The binder covered a largely nonpolar surface on a DoxX family protein from Actinomycetes. That surface was built mostly from helices, where small alanines and glycines lay among bulkier side chains, with loops contributing at the edges.

Target sequence: MKFSTALLRAVPGAFILNSGIGKLGLDEESAAGLQQMAANGVPMVENMTPAQFGKFLSYGEIAVGSALLLPFVPTRIAGAALTTFAAGLVANYFSIDSMTKDDGIRPSEDGTAVAKDTWLAAIGLALLISGGSKKKKKSVKK

Starting minibinder, 65 residues: DEERRFRIAINKFIAYITIQFAKLFGASPDELDKIEEEVEEADDPDEIADAAVETVEILLRKLAQ

Co-folded model of the target and the binder:
Amino acid sequence: MKFSTALLRAVPGAFILNSGIGKLGLDEESAAGLQQMAANGVPMVENMTPAQFGKFLSYGEIAVGSALLLPFVPTRIAGAALTTFAAGLVANYFSIDSMTKDDGIRPSEDGTAVAKDTWLAAIGLALLISGGSKKKKKSVKK
Amino acid sequence: DEERRFRIAINKFIAYITIQFAKLFGASPDELDKIEEEVEEADDPDEIADAAVETVEILLRKLAQ
């Protein structure tokens, strides 16, 4: 594994894993709050109870964080997990008018923390590119 | 060979979670159910990785609509 790939996996992986572990203790009121925020961009989350949503988010973040941190997880798999997770969060950011200024791009004060998920999306895509674009071996004539 | 099977099982779980996130974010369940079957039947990390990448492609296509 290249050192650059290890950095791009280790730092966001540690943050995401810690976030997921922290959500294991999430009370129902806090889980409902996170669910309501997510529902503004992803209405399908309303099909869960607050407790189900909290567990799903916690386990999902632990899985993504672990995928990034575990060296036996191929970079393409880790990048796919991170990109999927982050792309959904970025879509949520753009779907909520209060998260952006009038241009629909620059974060409002309320949207600044969520806008940083774009950094995770960029990292996930970079990991996919670095791990998924295997150059085909040039044929050597016998 | 218990370690290889364990590593494959972990990679399958991660790909499965990736697929569930894609479904949550609106990607087609019909397309993703096929990919879930590919993950379940996979026997090496490259097959699992191909399924995970295809999941991303399906999701990004949906989000671009």
């Amino acid at each position: 594994m290249k050192f650059s790939t290890a950095l791009l996996r280790a730092v966001p992986g540690a943050f995401i894993l810690n976030s997921g572990i922290g959500k294991l203790g999430l009370d129902e009121e806090s889980a409902a709050g996170l669910q309501q925020m997510a529902a503004n961009g992803v209405p399908m989350v309303e099909n869960m109870t607050p407790a189900q949503f909290g567990k799903f988010l916690s386990y999902g973040e632990i899985a993504v964080g672990s995928a990034l941190l575990l060296p036996f997880v191929p970079t393409r798999i880790a990048g796919a997990a991170l990109t999927t997770f982050a792309a959904g969060l970025v879509a949520n950011y753009f779907s909520i008018d209060s998260m952006t200024k009038d241009d629909g791009i620059r974060p409002s004060e309320d949207g600044t923390a969520v806008a940083k998920d774009t950094w995770l999306a960029a990292i996930g895509l970079a990991l996919l590119i670095s791990g998924g674009s295997k150059k085909k071996k040039k044929s050597v004539k016998k | 060979d218990e370690e290889r099977r364990f590593r494959i099982a972990i990679n399958k779980f991660i790909a499965y979670i990736t697929i569930q996130f894609a479904k949550l974010f609106g990607a087609s369940p019909d397309e993703l159910d096929k990919i879930e079957e590919e993950v379940e039947e996979a026997d090496d990390p490259d097959e699992i990785a191909d399924a995970a990448v295809e999941t991303v492609e399906i999701l990004l296509r949906k989000l671009a609509q």

All the structures and outcomes here were predicted by computation, and none was checked by experiment.

At the start, the binder used its first and third helices. Along helix 1, R7 and I10 rested on target F72, I14 on target A67, V73 and I77, and F21 on target F56, G60 and F85. Helix 3 ran across target I77, A80 and T84, and its D50 formed a salt bridge with target R76. Each trial mutated the best design so far, which I call the parent.

Trial 1 combined N to S at position 11 with I to P at position 17. In the parent, N11 lay against target I77 and I17 against target A63. The prediction for this variant was that it bound far worse. S11 only grazed target P74 and I77, P17 made no lasting contact, and other contacts shifted along helix 1. Proline lacks the backbone amide hydrogen that a helix relies on, so I suspected it most, though the two mutations were not separated here.

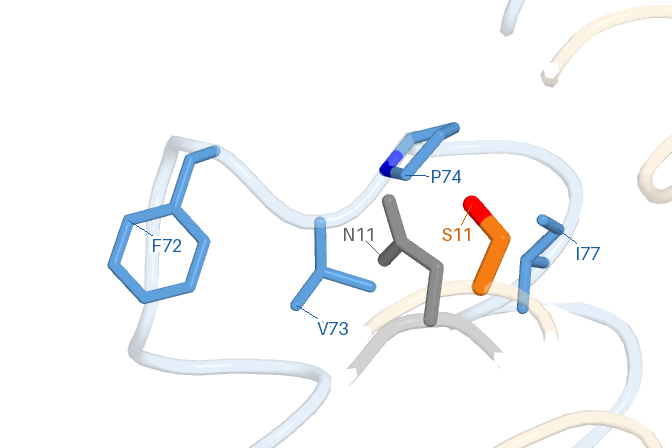
N to S at binder position 11, with the old side chain gray, the new one orange, and target F72, V73, P74 and I77 blue. Only one of the repeated predictions is pictured each time, with dashes for its possible hydrogen bonds; the text goes by what most predictions agree on, which may be fewer bonds.

Trial 2 changed F to M at position 25, where the ring had met target V42 and G88 at the end of helix 1. Carrying this mutation, the binder was predicted to bind better, and it became the parent. M25 kept both partners and added target A87. Binder T18 gained target A80 and binder F21 gained target V64 and T84, although binder L24, V56 and L63 gave up some packing. A flexible methionine probably fitted this spot more easily than a rigid ring, letting the helix settle.

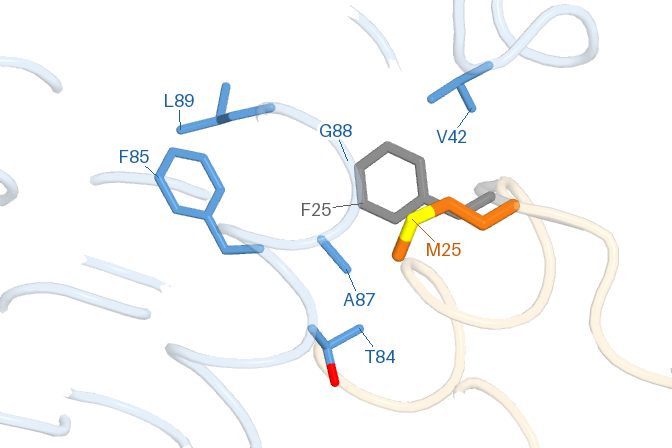
F to M at binder position 25, with target V42, T84, F85, A87, G88 and L89.

Trial 3 tried K to R at position 23, a lysine that only brushed target M44. Predicted binding strength seemed level with the parent's, and the mutation was not kept. The arginine brushed M44 just as lightly, as one might expect when exchanging long, positive side chains at the rim of an interface.

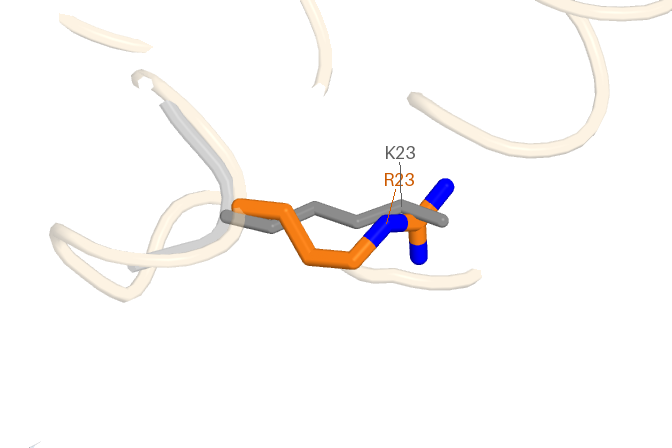
K to R at binder position 23, with no target residue near enough to be drawn.

Trial 4 paired I to F at position 17 with P to I at position 45. In this parent, I17 had no consistent partner, and P45 just skimmed target P74 and I77. The verdict on this variant was better predicted binding, and both mutations were carried forward. F17 lay across target F56, Y59, G60 and A63, while I45 settled against target P74. Binder N11, F13 and Q20 also picked up target V73, A63 and F56, respectively. The small G60 and A63 plausibly left room for a ring beside the target's own aromatics, and isoleucine may have extended the nonpolar face of helix 3. Neither mutation was tried alone, so the credit could not be divided.

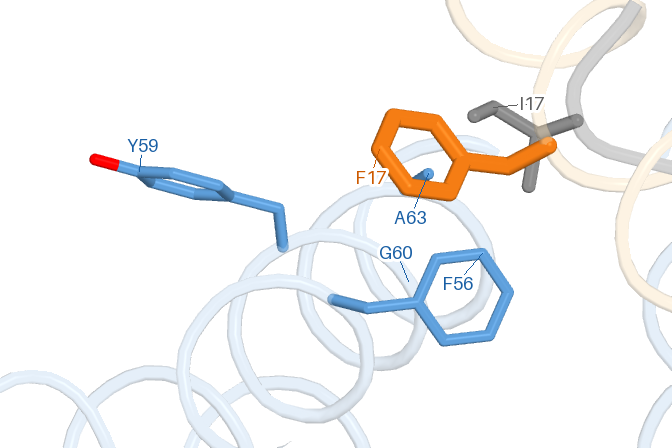
I to F at binder position 17, with target F56, Y59, G60 and A63.

Trial 5 changed I to T at position 14, which sat among target A67, V73 and I77. With threonine there, the binder was expected to bind worse than the parent. T14 held A67 and I77 but lost V73, and binder M25 lost target V42. A new hydrogen bond from binder N11 to the backbone of target F72 apparently did not compensate. Threonine was probably too short and too polar for this greasy hollow.

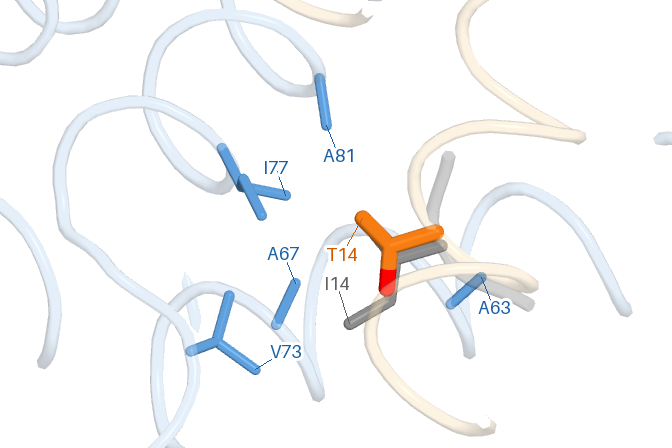
I to T at binder position 14, with target A63, A67, V73, I77 and A81.

Trial 6 made N to I at position 11, where the asparagine now touched target V73 and I77. Computed binding strength looked about the same, so the parent stayed. I11 leaned on target F72 and V73 instead, and binder I48 lost target I77. The added hydrophobic bulk seemed to redistribute the packing without improving it.

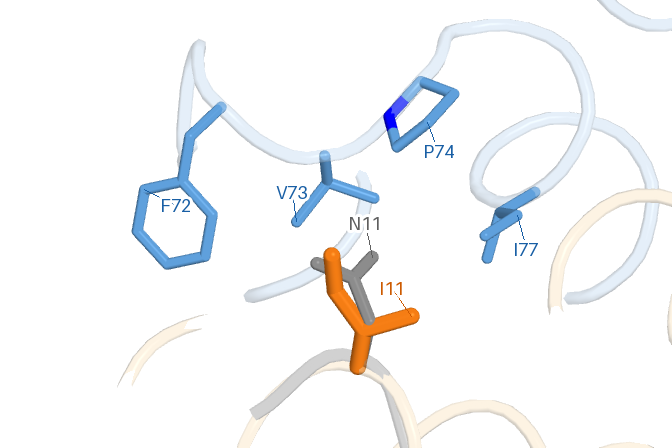
N to I at binder position 11, with target F72, V73, P74 and I77.

Trial 7 was R to G at position 7, whose arginine had lain against target F72. Carrying the glycine, the binder was modelled as binding worse than the parent. G7 scarcely reached the ring. Arginine's long side chain can cover an aromatic face, and glycine also tends to loosen a helix, so either effect could have accounted for the drop.

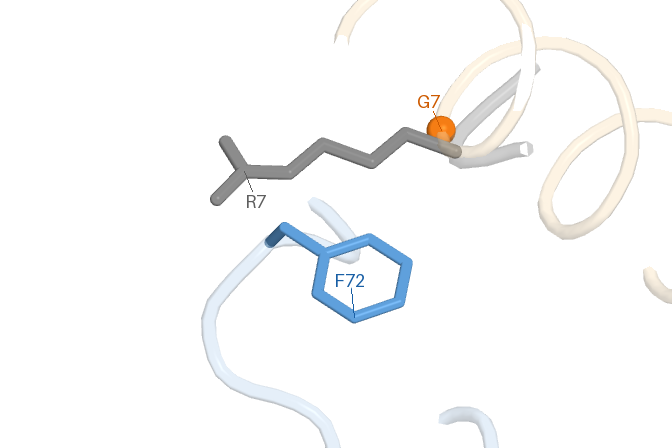
R to G at binder position 7, with target F72.

Trial 8 combined R to A at position 7 with I to T at position 14, replacing the residue on target F72 and the one among target A67, V73 and I77. Predicted binding strength came out far lower than the parent's. A7 hardly met F72, T14 again lost V73, and binder L24 lost target V45. Binder F6 moved onto F72 and the N11 hydrogen bond reappeared. Since the fall exceeded that for T14 alone, and alanine suits a helix, I inferred that the arginine side chain itself mattered.

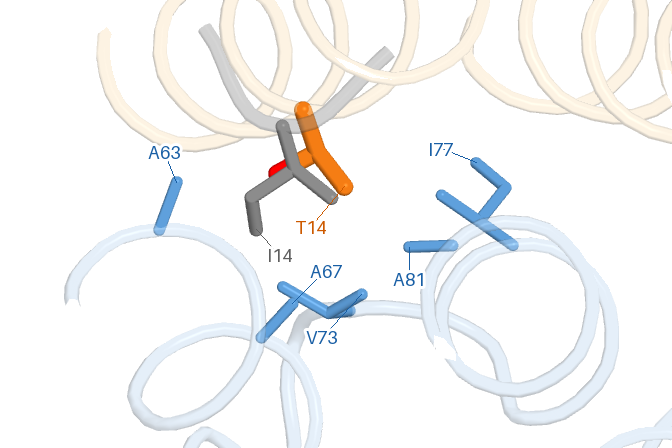
I to T at binder position 14, shown among target A63, A67, V73, I77 and A81.

Trial 9 returned to K to R at position 23, now in a parent containing F17 and I45, with the lysine still only grazing target M44. This time the variant was predicted to bind better, and it became the parent. R23 remained marginal to M44, while binder F21 regained target V64 and binder N11 lost target V73. The arginine's own contacts did not explain the gain. Given the level result in trial 3, any benefit was probably indirect and dependent on the rest of the sequence.

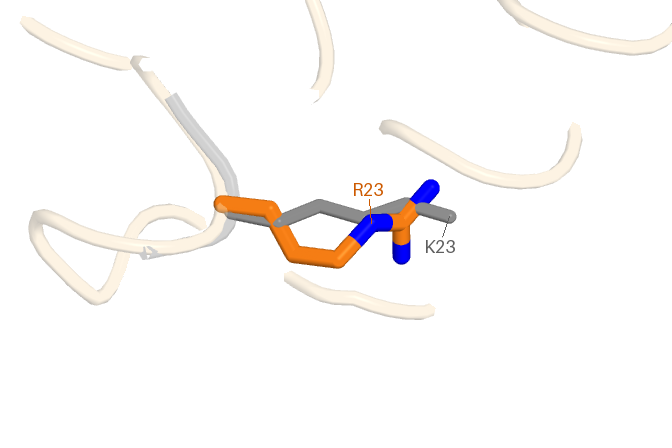
K to R at binder position 23, where no target residue lay within drawing distance.

Trial 10 made two mutations in helix 3, E to A at position 47 and L to K at position 59. E47 had no regular contact with the target, whereas L59 rested on target T84. Carrying both, the binder was predicted to bind far worse than the parent. Neither new residue engaged the target steadily. Replacing a packed leucine with a charged lysine beside a mostly nonpolar surface was the likelier cause, although a cost from losing the glutamate could not be excluded.

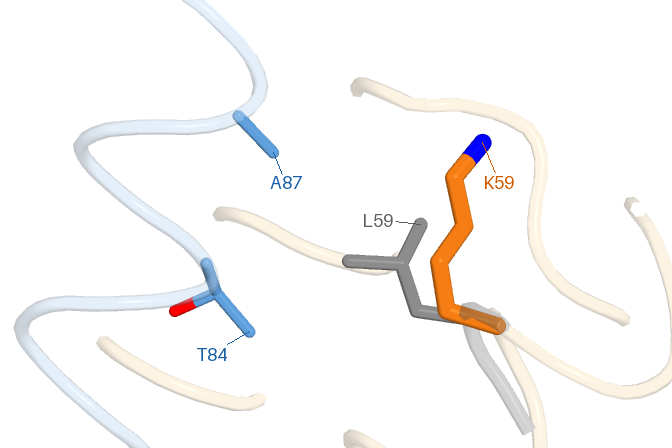
L to K at binder position 59, with target T84 and A87.

Trial 11 changed V to I at position 56, which sat against target A80 and L128. Modelled binding strength appeared lower than for the parent. I56 kept both partners and added target T83, so the contacts alone gave no reason for the decline. Perhaps the extra carbon crowded a place that valine already filled.

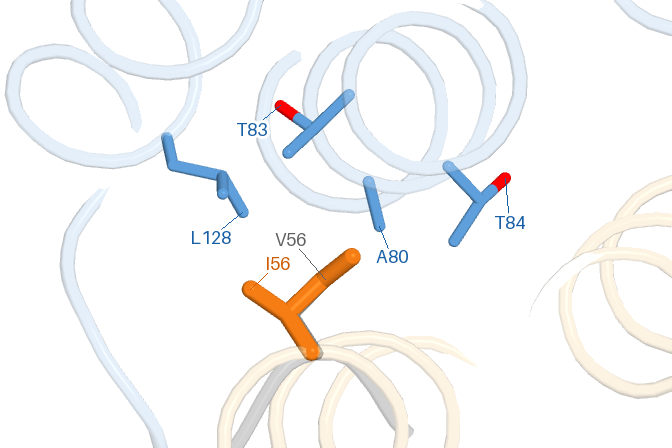
V to I at binder position 56, with target A80, T83, T84 and L128.

Trial 12 reversed a charge with E to R at position 57, a helix 3 residue without a stable target partner. The prediction for this variant was weaker binding. R57 found no partner either, and binder F21 slipped off target V64. Target K135 lay nearby in a lysine-rich tail, so charge repulsion was a reasonable guess, though no direct contact showed it.

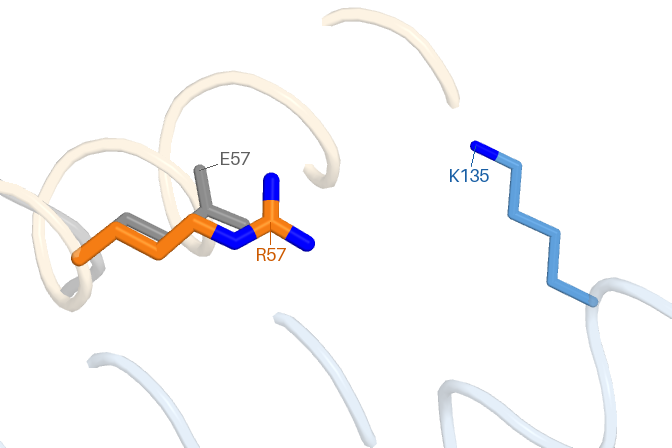
E to R at binder position 57, with target K135.

Trial 13 tried F to Y at position 6, where the ring made only glancing contact with target F72. With tyrosine, the binder was expected to bind much like the parent, which was retained. Y6 had no persistent contact, suggesting that this position was too peripheral for an added hydroxyl to matter.

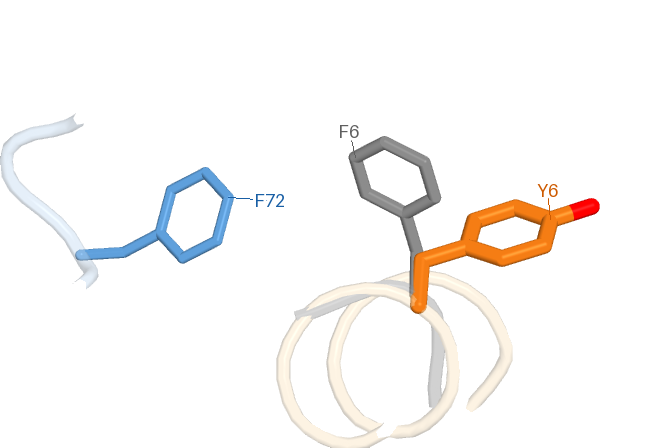
F to Y at binder position 6, with target F72.

Trial 14 made N to S at position 11 on its own, removing an asparagine that lay on target I77. Predicted binding strength fell below the parent's. S11 only skimmed target F72 and I77, and binder F21 lost target V64. Serine was probably too short to fill the gap. It may therefore have contributed to the result of trial 1, although the parent was different then.

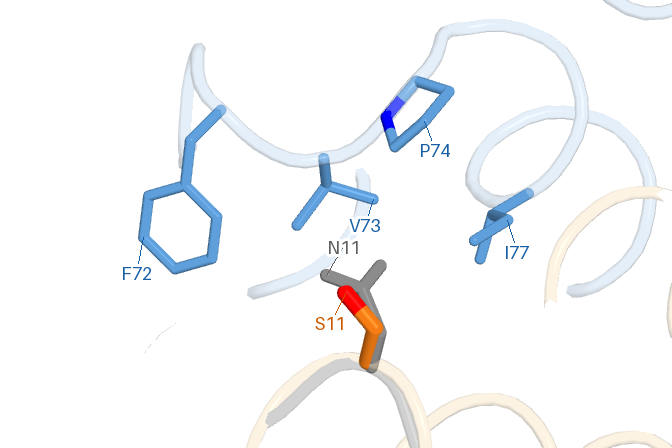
N to S at binder position 11, with target F72, V73, P74 and I77.

Trial 15 changed G to W at position 26, in the loop after helix 1, where the glycine had hardly reached target M44. For this variant, the computed result was worse binding. W26 did pack against M44, so the cost seemed to lie elsewhere. Glycine at the end of a helix often adopts a backbone shape that other residues find strained, and that may have outweighed the new contact.

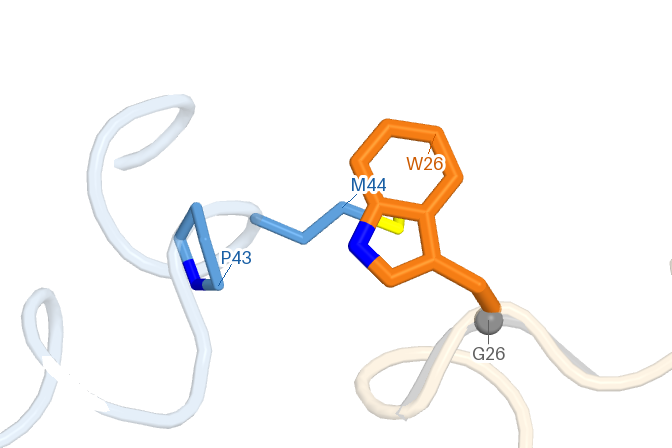
G to W at binder position 26, with target P43 and M44.

Trial 16 tried N to V at position 11, again replacing the asparagine on target I77. Carrying valine, the binder was predicted to bind like the parent, and the mutation was set aside. V11 rested on target F72, while binder I14 lost target I77. As with isoleucine, one contact was traded for another. Taken with serine, this suggested that adequate size mattered more here than polarity.

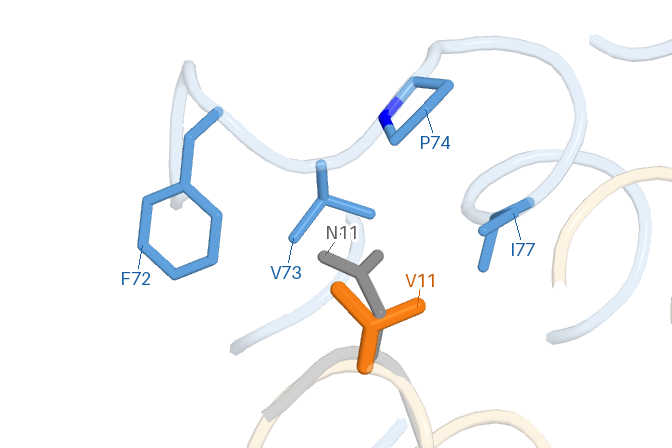
N to V at binder position 11, with target F72, V73, P74 and I77.

Trial 17 made G to L at position 26, the loop glycine at the fringe of target M44. Expected binding strength was far lower than the parent's. L26 still only brushed M44, and binder T18, F21 and A52 lost target A80, V64 and I77, respectively. Losses on both helices fitted the idea that replacing the glycine disturbed the turn, and leucine lacked the M44 packing that may have cushioned tryptophan.

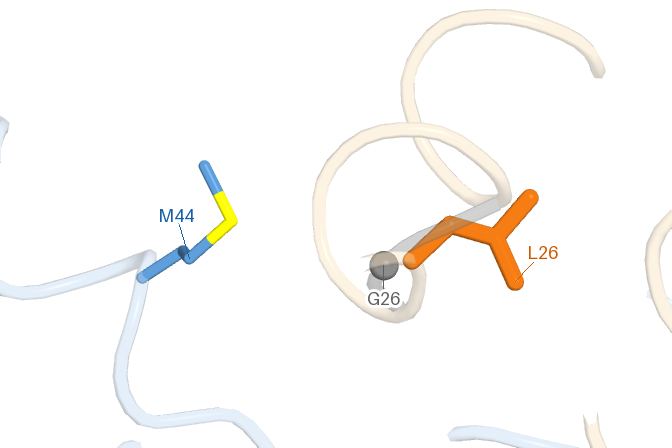
G to L at binder position 26, with target M44.

The best design overall was the one from trial 9. It carried I to F at position 17, K to R at position 23, F to M at position 25 and P to I at position 45. It was predicted to bind far better than the starting design, and its interface was modelled with confidence.

Final sequence: DEERRFRIAINKFIAYFTIQFARLMGASPDELDKIEEEVEEADDIDEIADAAVETVEILLRKLAQ

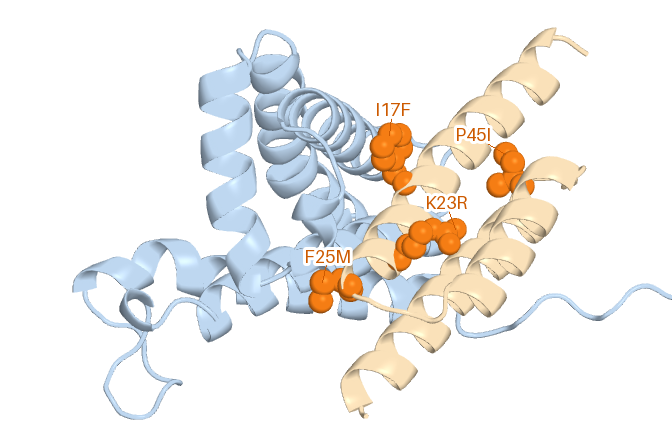
The whole final complex, with the target pale blue, the binder pale orange, and side chains that differ from the start as orange spheres.

What the predictions favored against this target was closely fitted nonpolar packing from two helices. On binder helix 1, that meant a hydrophobic I14 by the target's V73 loop, aromatic F17 and F21 around target F56 and G60, and a flexible M25 by target A87 and G88. At the edge, they favored the long R7 over target F72 and something larger than serine at binder position 11, while R23 helped in only one background. On binder helix 3, the best design placed I45 on target P74, a compact V56 on target A80 and L128, and L59 on target T84, with D50 paired to target R76. F17 and I45 were supported only as a pair, and F21 and D50 only by their contacts. The predictions argued against proline within helix 1, polar or charged replacements for packed hydrophobic residues, extra bulk at binder position 56, a positive charge at 57, and large side chains in place of the loop glycine at 26.